The target was a helix-turn-helix domain-containing protein, and the binder was a 93-residue minibinder.

Target sequence: MTTTVIERKWHTTAEVAEMLGFGLSKTKMLVLTGEIRSVKIGRNRRILPAWVDEYVNRCATAAEEWSA

Starting binder sequence: MSNKFSFDELLDIFEELFDLIDENPDLDDEEKEEIKSQAKHLLRLIFKEYGKGYLSEDVVELIIRLFRRIYYYFKNDPSFRDLLRRLRRFLNL

A model of the two together, with the target as the first chain:
């Protein structure tokens, strides 16, 4: 029997907090305010990996502008 | 007045409020967006005060103003009444 590794299509808010090295409360705030894009599927909030990348890119861009 | 501040409970209240706003048939899309924008701005202000362990009177007043503004649209909704009770307990009102 071959074990198939299935990549997750979605992250939870807690997973995103760990990915970013943030506290859960900060990450929840970023998600609820829309700084990190998300969707609700039923009562579950889900974040695409690309949406985490978009947030990181905006932060990096903001840091470069400040340095300039 | 000393408040024990649980940011997670306040975040839960606001998340549930957003769901109620989206589901309310008496609000048009412009009204829903305006109310949600005000609530999101307020969440950012609340988070800035999180590290202090209490909310300033100004921020508490803004929270109260938000819920008073929308009370008419939700006054007969049991879920909103529950949110209001939880908010009052959280704010010691």
């Amino acid at each position: 029997m071959t074990t198939t590794v299935i990549e997750r299509k979605w992250h939870t808010t807690a997973e995103v907090a760990e990915m970013l090295g943030f506290g859960l409360s900060k990450t929840k705030m970023l998600v609820l305010t829309g700084e990190i894009r998300s969707v609700k599927i039923g009562r579950n909030r889900r974040i695409l990996p690309a949406w985490v990348d978009e947030y990181v890119n905006r932060c990096a861009t903001a840091a470069e502008e400040w340095s300039a | 007045m000393s408040n024990k501040f649980s940011f997670d409970e306040l975040l839960d209240i606001f998340e549930e409020l957003f769901d109620l706003i989206d589901e309310n048939p008496d609000l048009d899309d412009e009204e829903k967006e305006e109310i949600k924008s005000q609530a999101k701005h307020l969440l950012r202000l609340i988070f800035k005060e999180y590290g202090k362990g209490y909310l300033s009177e100004d921020v508490v007043e803004l929270i109260i103003r938000l819920f008073r503004r929308i009370y008419y649209y939700f006054k007969n909704d049991p879920s909103f009444r529950d949110l209001l009770r939880r908010l009052r307990r959280f704010l010691n009102l």

The site centred on a helical stretch of the target, where nonpolar Met29, Leu30 and Leu32 lay among Ser25, Lys26, Lys28 and Thr33. The target's Lys40 and Arg45, on strands, and Arg43, in a loop, added positive charge. The binder faced this surface with its first two helices. All structures and effects on binding reported here were computed, not measured.

## Variant 1: L11M+L43Q+F47M

In the starting design, the first lead, Leu11 packed against target Ser25, Lys28, Met29 and Leu32, Leu43 against Leu32 and Thr33, and Phe47 against Lys26 and Met29. With all three replaced, computed binding went down sharply, and no reliable pose emerged. Polar glutamine may have suited the nonpolar patch poorly, although its effect was not isolated.

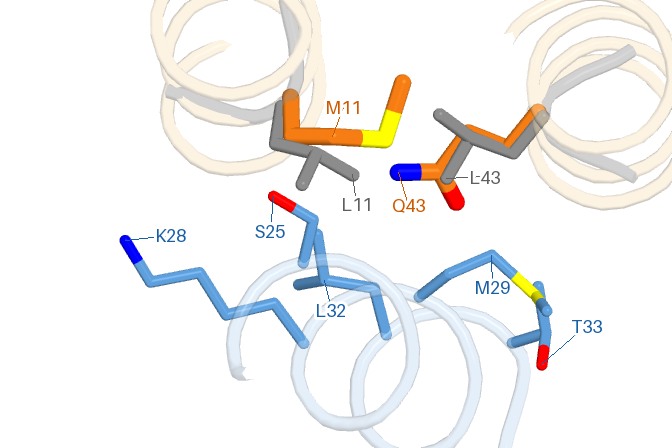
L11M+L43Q laid onto the earlier pose near target Met29, Leu32 and Thr33, with old side chains gray, new ones orange and target residues blue. Here and below, any dashes link polar atoms that lie close in one sampled model; only those that persist from model to model count as bonds in the text.

## Variant 2: E15L+K40L+F47L

Binder Glu15 had touched target Leu32 and formed salt bridges with Lys40 and Arg45. The binder's own Lys40 had rested on target Thr33, and Phe47 on Lys26 and Met29. The variant scored below the current lead, and its placement was uncertain. Leucine cannot form salt bridges, which may explain part of the loss.

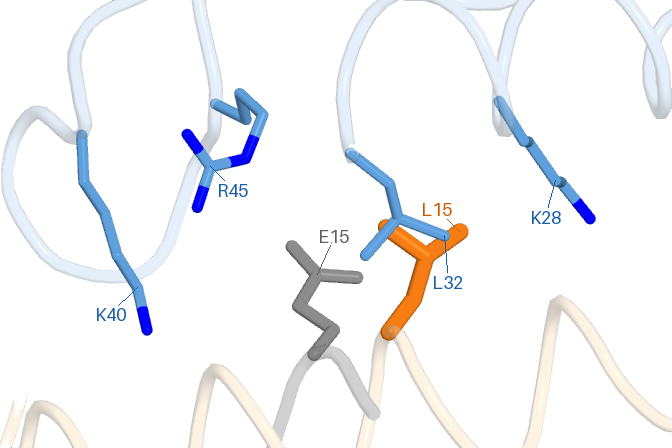
E15L beside target Lys28, Leu32, Lys40 and Arg45.

## Variant 3: F47L

This single swap shortened the side chain that lay against target Lys26 and Met29. Predicted affinity fell, with no dependable pose to inspect. In this background, the broad aromatic ring may have supplied packing that leucine did not replace.

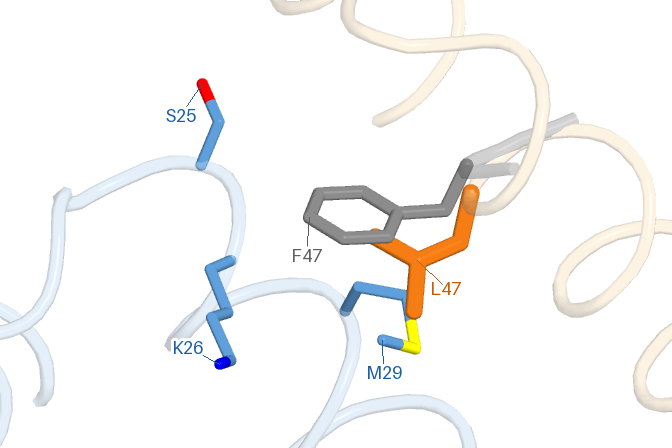
F47L laid onto the earlier pose near target Ser25, Lys26 and Met29.

## Variant 4: D8N+E15Y+R44E

Binder Asp8 had hydrogen-bonded to target Ser25, and Glu15 had paired with Lys40 and Arg45. Binder Arg44 had packed on target Thr33 and hydrogen-bonded to its backbone. The variant was expected to be a much weaker binder, and its docking was unresolved. Tyrosine lacked the charge for salt bridges, and glutamate could not donate arginine's hydrogen bond, so either may have contributed.

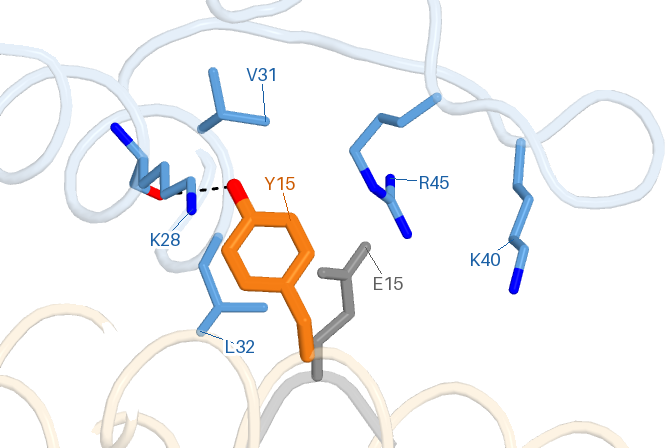
E15Y beside target Lys28, Leu32, Lys40 and Arg45.

## Variant 5: L11R

Arginine alone replaced binder Leu11, which sat among target Ser25, Lys28, Met29 and Leu32. Computed binding went down steeply, leaving no trustworthy pose. A long, positive side chain was probably hard to bury between nonpolar residues and beside the target's Lys28.

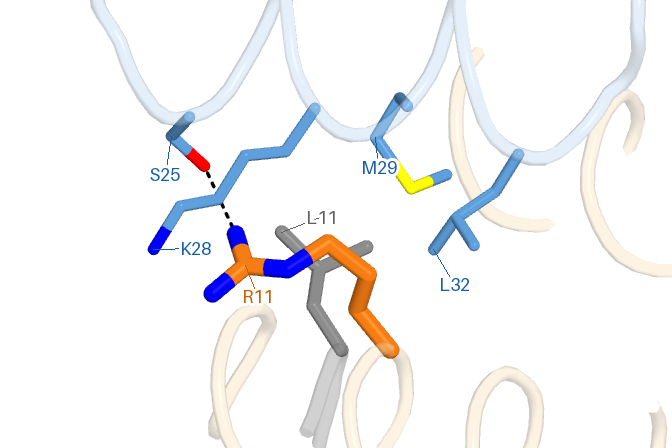
L11R among target Ser25, Lys28, Met29 and Leu32.

## Variant 6: F14L+F47L

Binder Phe14 had no persistent contact with the target, whereas Phe47 touched Lys26 and Met29. The pair scored below the current lead and could not be placed reliably. The result resembled that of F47L alone, so F14L offered no evident rescue.

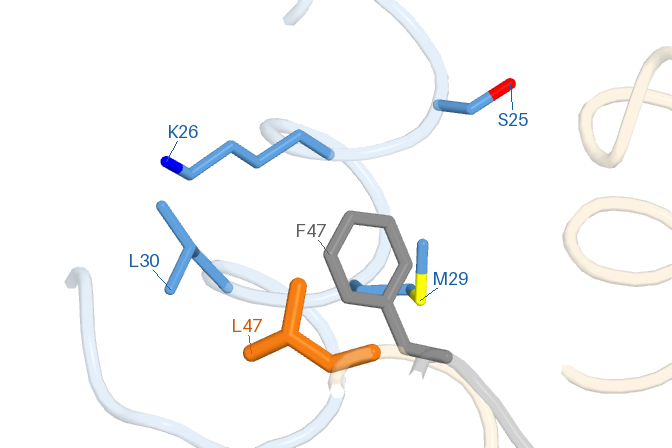
F47L near target Ser25, Lys26, Met29 and Leu30.

## Variant 7: L11H+L43K+F47W

These swaps altered binder Leu11, Leu43 and Phe47, which together covered target Met29, Leu32 and their neighbours. Predicted affinity fell a long way, and the binding geometry was undetermined. Histidine and lysine brought polarity to a nonpolar patch, while tryptophan added bulk; any of them could have been responsible.

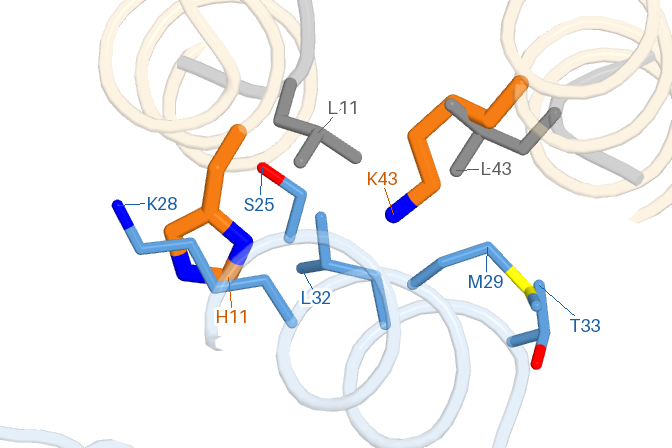
L11H+L43K laid onto the earlier pose near target Lys28, Met29, Leu32 and Thr33.

## Variant 8: F7E+R44Q

Binder Phe7 had packed against target Ser25 and Met29, and Arg44 had engaged Thr33 and its backbone. A weaker binder was expected from this pair, which gave no convincing pose. Glutamate was plausibly a poor partner for methionine, and the shorter glutamine may not have reached the backbone.

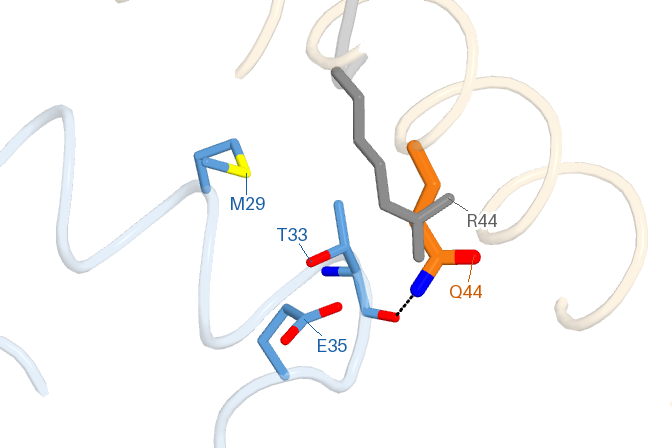
R44Q near target Met29, Thr33 and Glu35.

## Variant 9: L11V+F90L+L93Q

Binder Leu11 had contacted target Ser25, Lys28, Met29 and Leu32, while Phe90 and Leu93, near the C-terminus, had no lasting target contacts. Computed binding went up, and the variant became the current lead.

Val11 touched only target Ser25 and Lys28, and the other two positions stayed out of contact. Binder Glu15 gave up target Lys40 and Arg45 to pack against Lys28 and form a salt bridge with it, and binder Asp12 paired with Lys28 too. The smaller valine may have let the helix settle differently, although the gain belonged to the three swaps jointly.

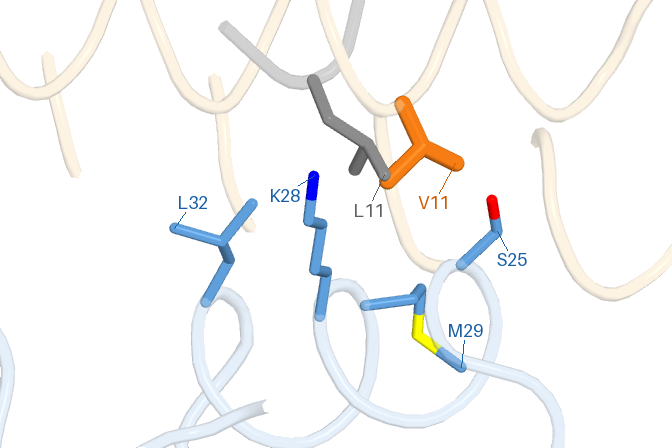
L11V among target Ser25, Lys28, Met29 and Leu32.

## Variant 10: F18P+E23T+K40R+F47Y

In the current lead, Phe18 packed on target Leu32, Glu23 paired with Arg43, Lys40 touched Thr33, and Phe47 met Lys26 and Met29. The variant scored far below that lead, with no credible pose. Proline within the first helix may have distorted it, and threonine could not keep the salt bridge, but neither was tested alone.

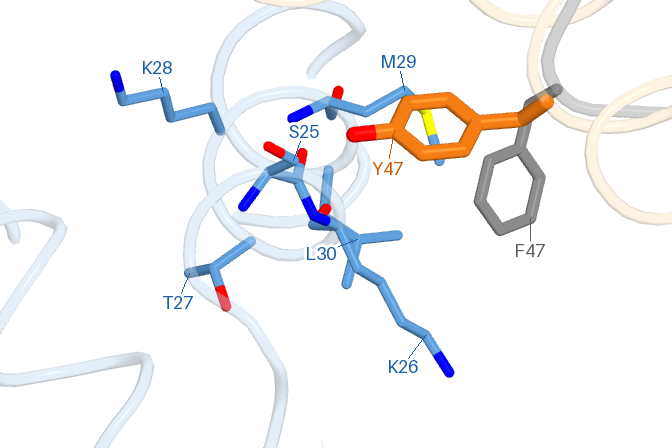
F47Y laid onto the earlier pose near target Lys26, Met29 and Leu30.

## Variant 11: V11A+F18L+R44F+F47H

Binder Val11 had touched target Ser25 and Lys28, and Phe18 had covered Leu32. Binder Arg44 had bonded to the backbone of target Thr33, while Phe47 lay on Lys26 and Met29. Predicted affinity fell markedly, and the complex could not be modelled with confidence. Reduced nonpolar packing and the loss of arginine's hydrogen-bond donor were both plausible causes.

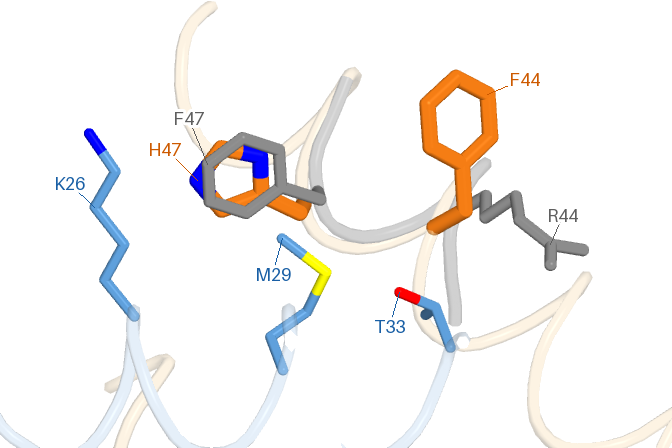
R44F+F47H laid onto the earlier pose near target Lys26, Met29 and Thr33.

## Variant 12: F47L

Binder Phe47, still against target Lys26 and Met29, was changed to leucine in the background carrying L11V+F90L+L93Q. The variant was expected to be a stronger binder and took over as the current lead.

Leu47 packed on target Met29 and Leu30. Binder Tyr50 now lay against Lys26 and Met29, and Val11 also reached Met29. The same swap had lowered computed binding in the starting design, so its effect depended on context. Perhaps removing the ring let neighbours close around Met29 only once the interface had shifted.

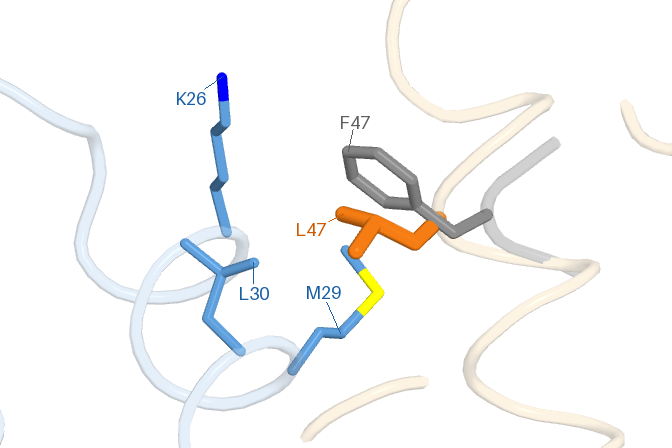
F47L beside target Lys26, Met29 and Leu30.

## Variant 13: I46M+S79D

Binder Ile46 had packed on target Met29, and Ser79, in the fourth helix, had made no steady contact. The pair scored above the current lead and was carried forward. Met46 kept the Met29 contact, while Asp79 only grazed target Arg43. A more flexible side chain may have fitted better, or the added negative charge may have suited this basic surface.

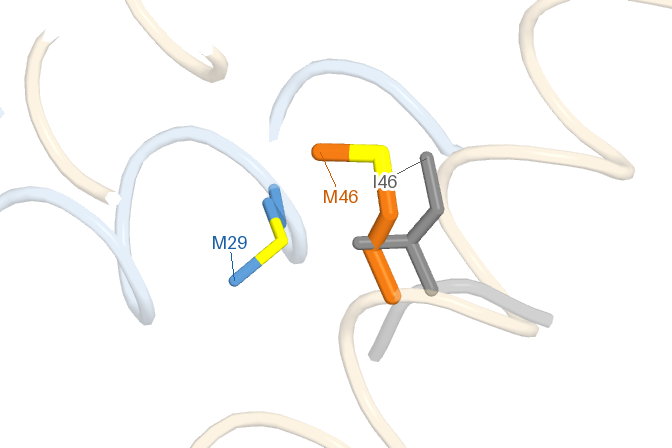
I46M beside target Met29.

## Variant 14: M1S+D8P+L42V+E57R

Of the four binder residues replaced, only Asp8 had a regular target contact, its hydrogen bond to Ser25. Predicted affinity rose, making this variant the current lead. Pro8 merely brushed Ser25, and the other three positions remained out of contact. The hydrogen bond thus appeared dispensable, but the contacts did not explain the gain.

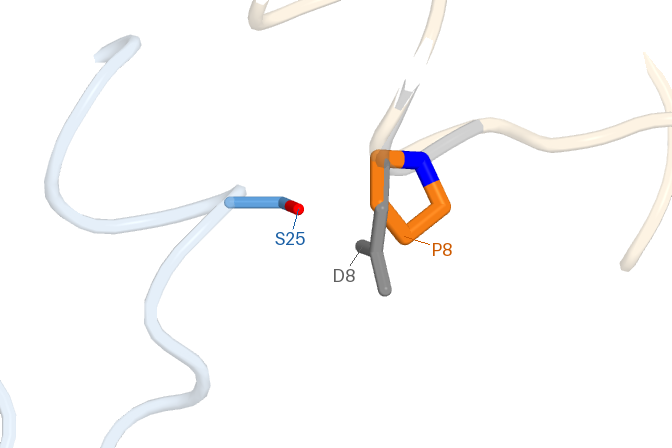
D8P beside target Ser25.

## Variant 15: G51E+I64M

Neither binder Gly51, in a loop, nor Ile64, in the third helix, had touched the target consistently. Computed binding was essentially unchanged, and the current lead was retained. Glu51 formed a salt bridge with target Lys26, Met64 made no stable contact, and binder Val11 lost its packing on Ser25. The gain and loss may have offset each other.

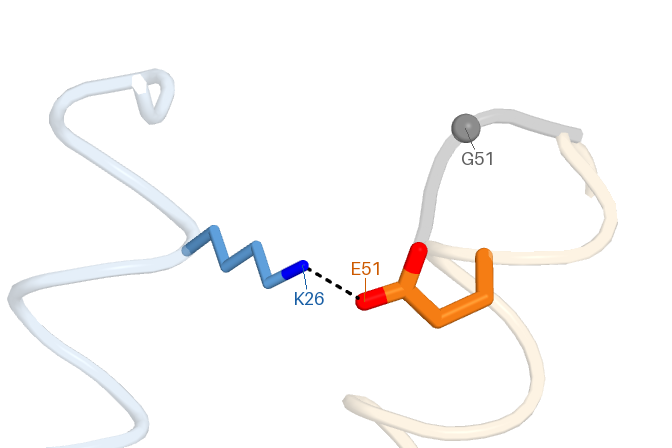
G51E near target Lys26, with the old binder laid onto the new pose.

## Variant 16: L27M+I35L+G51E

Binder Leu27, Ile35 and Gly51 all lacked sustained contact with the target. The variant scored about level with the current lead and was not adopted. Glu51 again paired with target Lys26, while the other two stayed clear of the interface. Since the bridge had twice appeared without a net benefit, it may have been worth little more than the hydration it displaced.

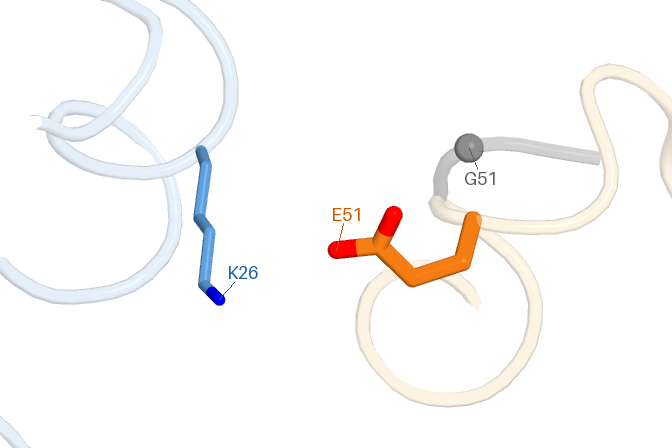
G51E beside target Lys26.

## The final design and the target's preferences

Variant 14 was the best design overall. It carried M1S+D8P+L11V+L42V+I46M+F47L+E57R+S79D+F90L+L93Q, scored far above the starting design and had a confidently predicted interface.

Final binder sequence: SSNKFSFPELVDIFEELFDLIDENPDLDDEEKEEIKSQAKHVLRLMLKEYGKGYLSRDVVELIIRLFRRIYYYFKNDPDFRDLLRRLRRLLNQ

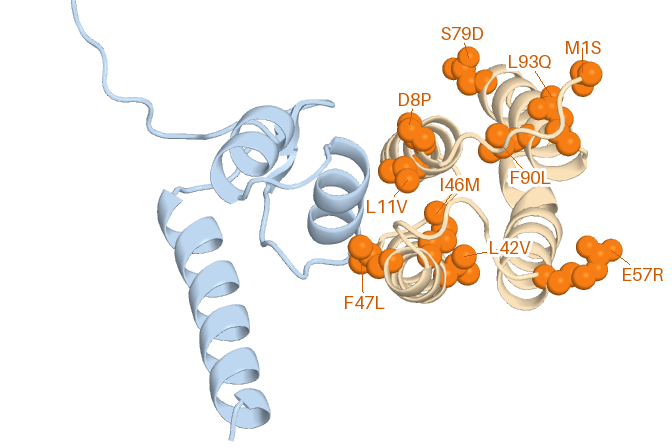
The final complex, with the target pale blue, the binder pale orange and side chains that differ from the start shown as orange spheres.

The predictions favoured a largely nonpolar collar around target Met29, formed by binder Phe7, Val11, Leu43, Met46, Leu47 and Tyr50. Binder Phe18 and Leu43 covered target Leu32, while Lys40, Leu43 and Arg44 met Thr33, with the arginine donating a hydrogen bond to its backbone. Position 11 did best with a compact, branched nonpolar residue, and leucine surpassed phenylalanine at position 47 only after L11V+F90L+L93Q.

Around this core, the favoured design matched the target's positive charges with acidic side chains. Binder Asp12 and Glu15 paired with target Lys28, Asp19 and Asp22 with Lys40, and Asp19 and Glu23 with Arg43. A further bridge to target Lys26 brought no evident advantage.

The clearest swap to avoid was arginine at binder position 11. On weaker evidence, drawn from combined swaps, the predictions also disfavoured polar or charged residues at positions 7 and 43, proline at position 18, and the removal of Glu15 or Arg44.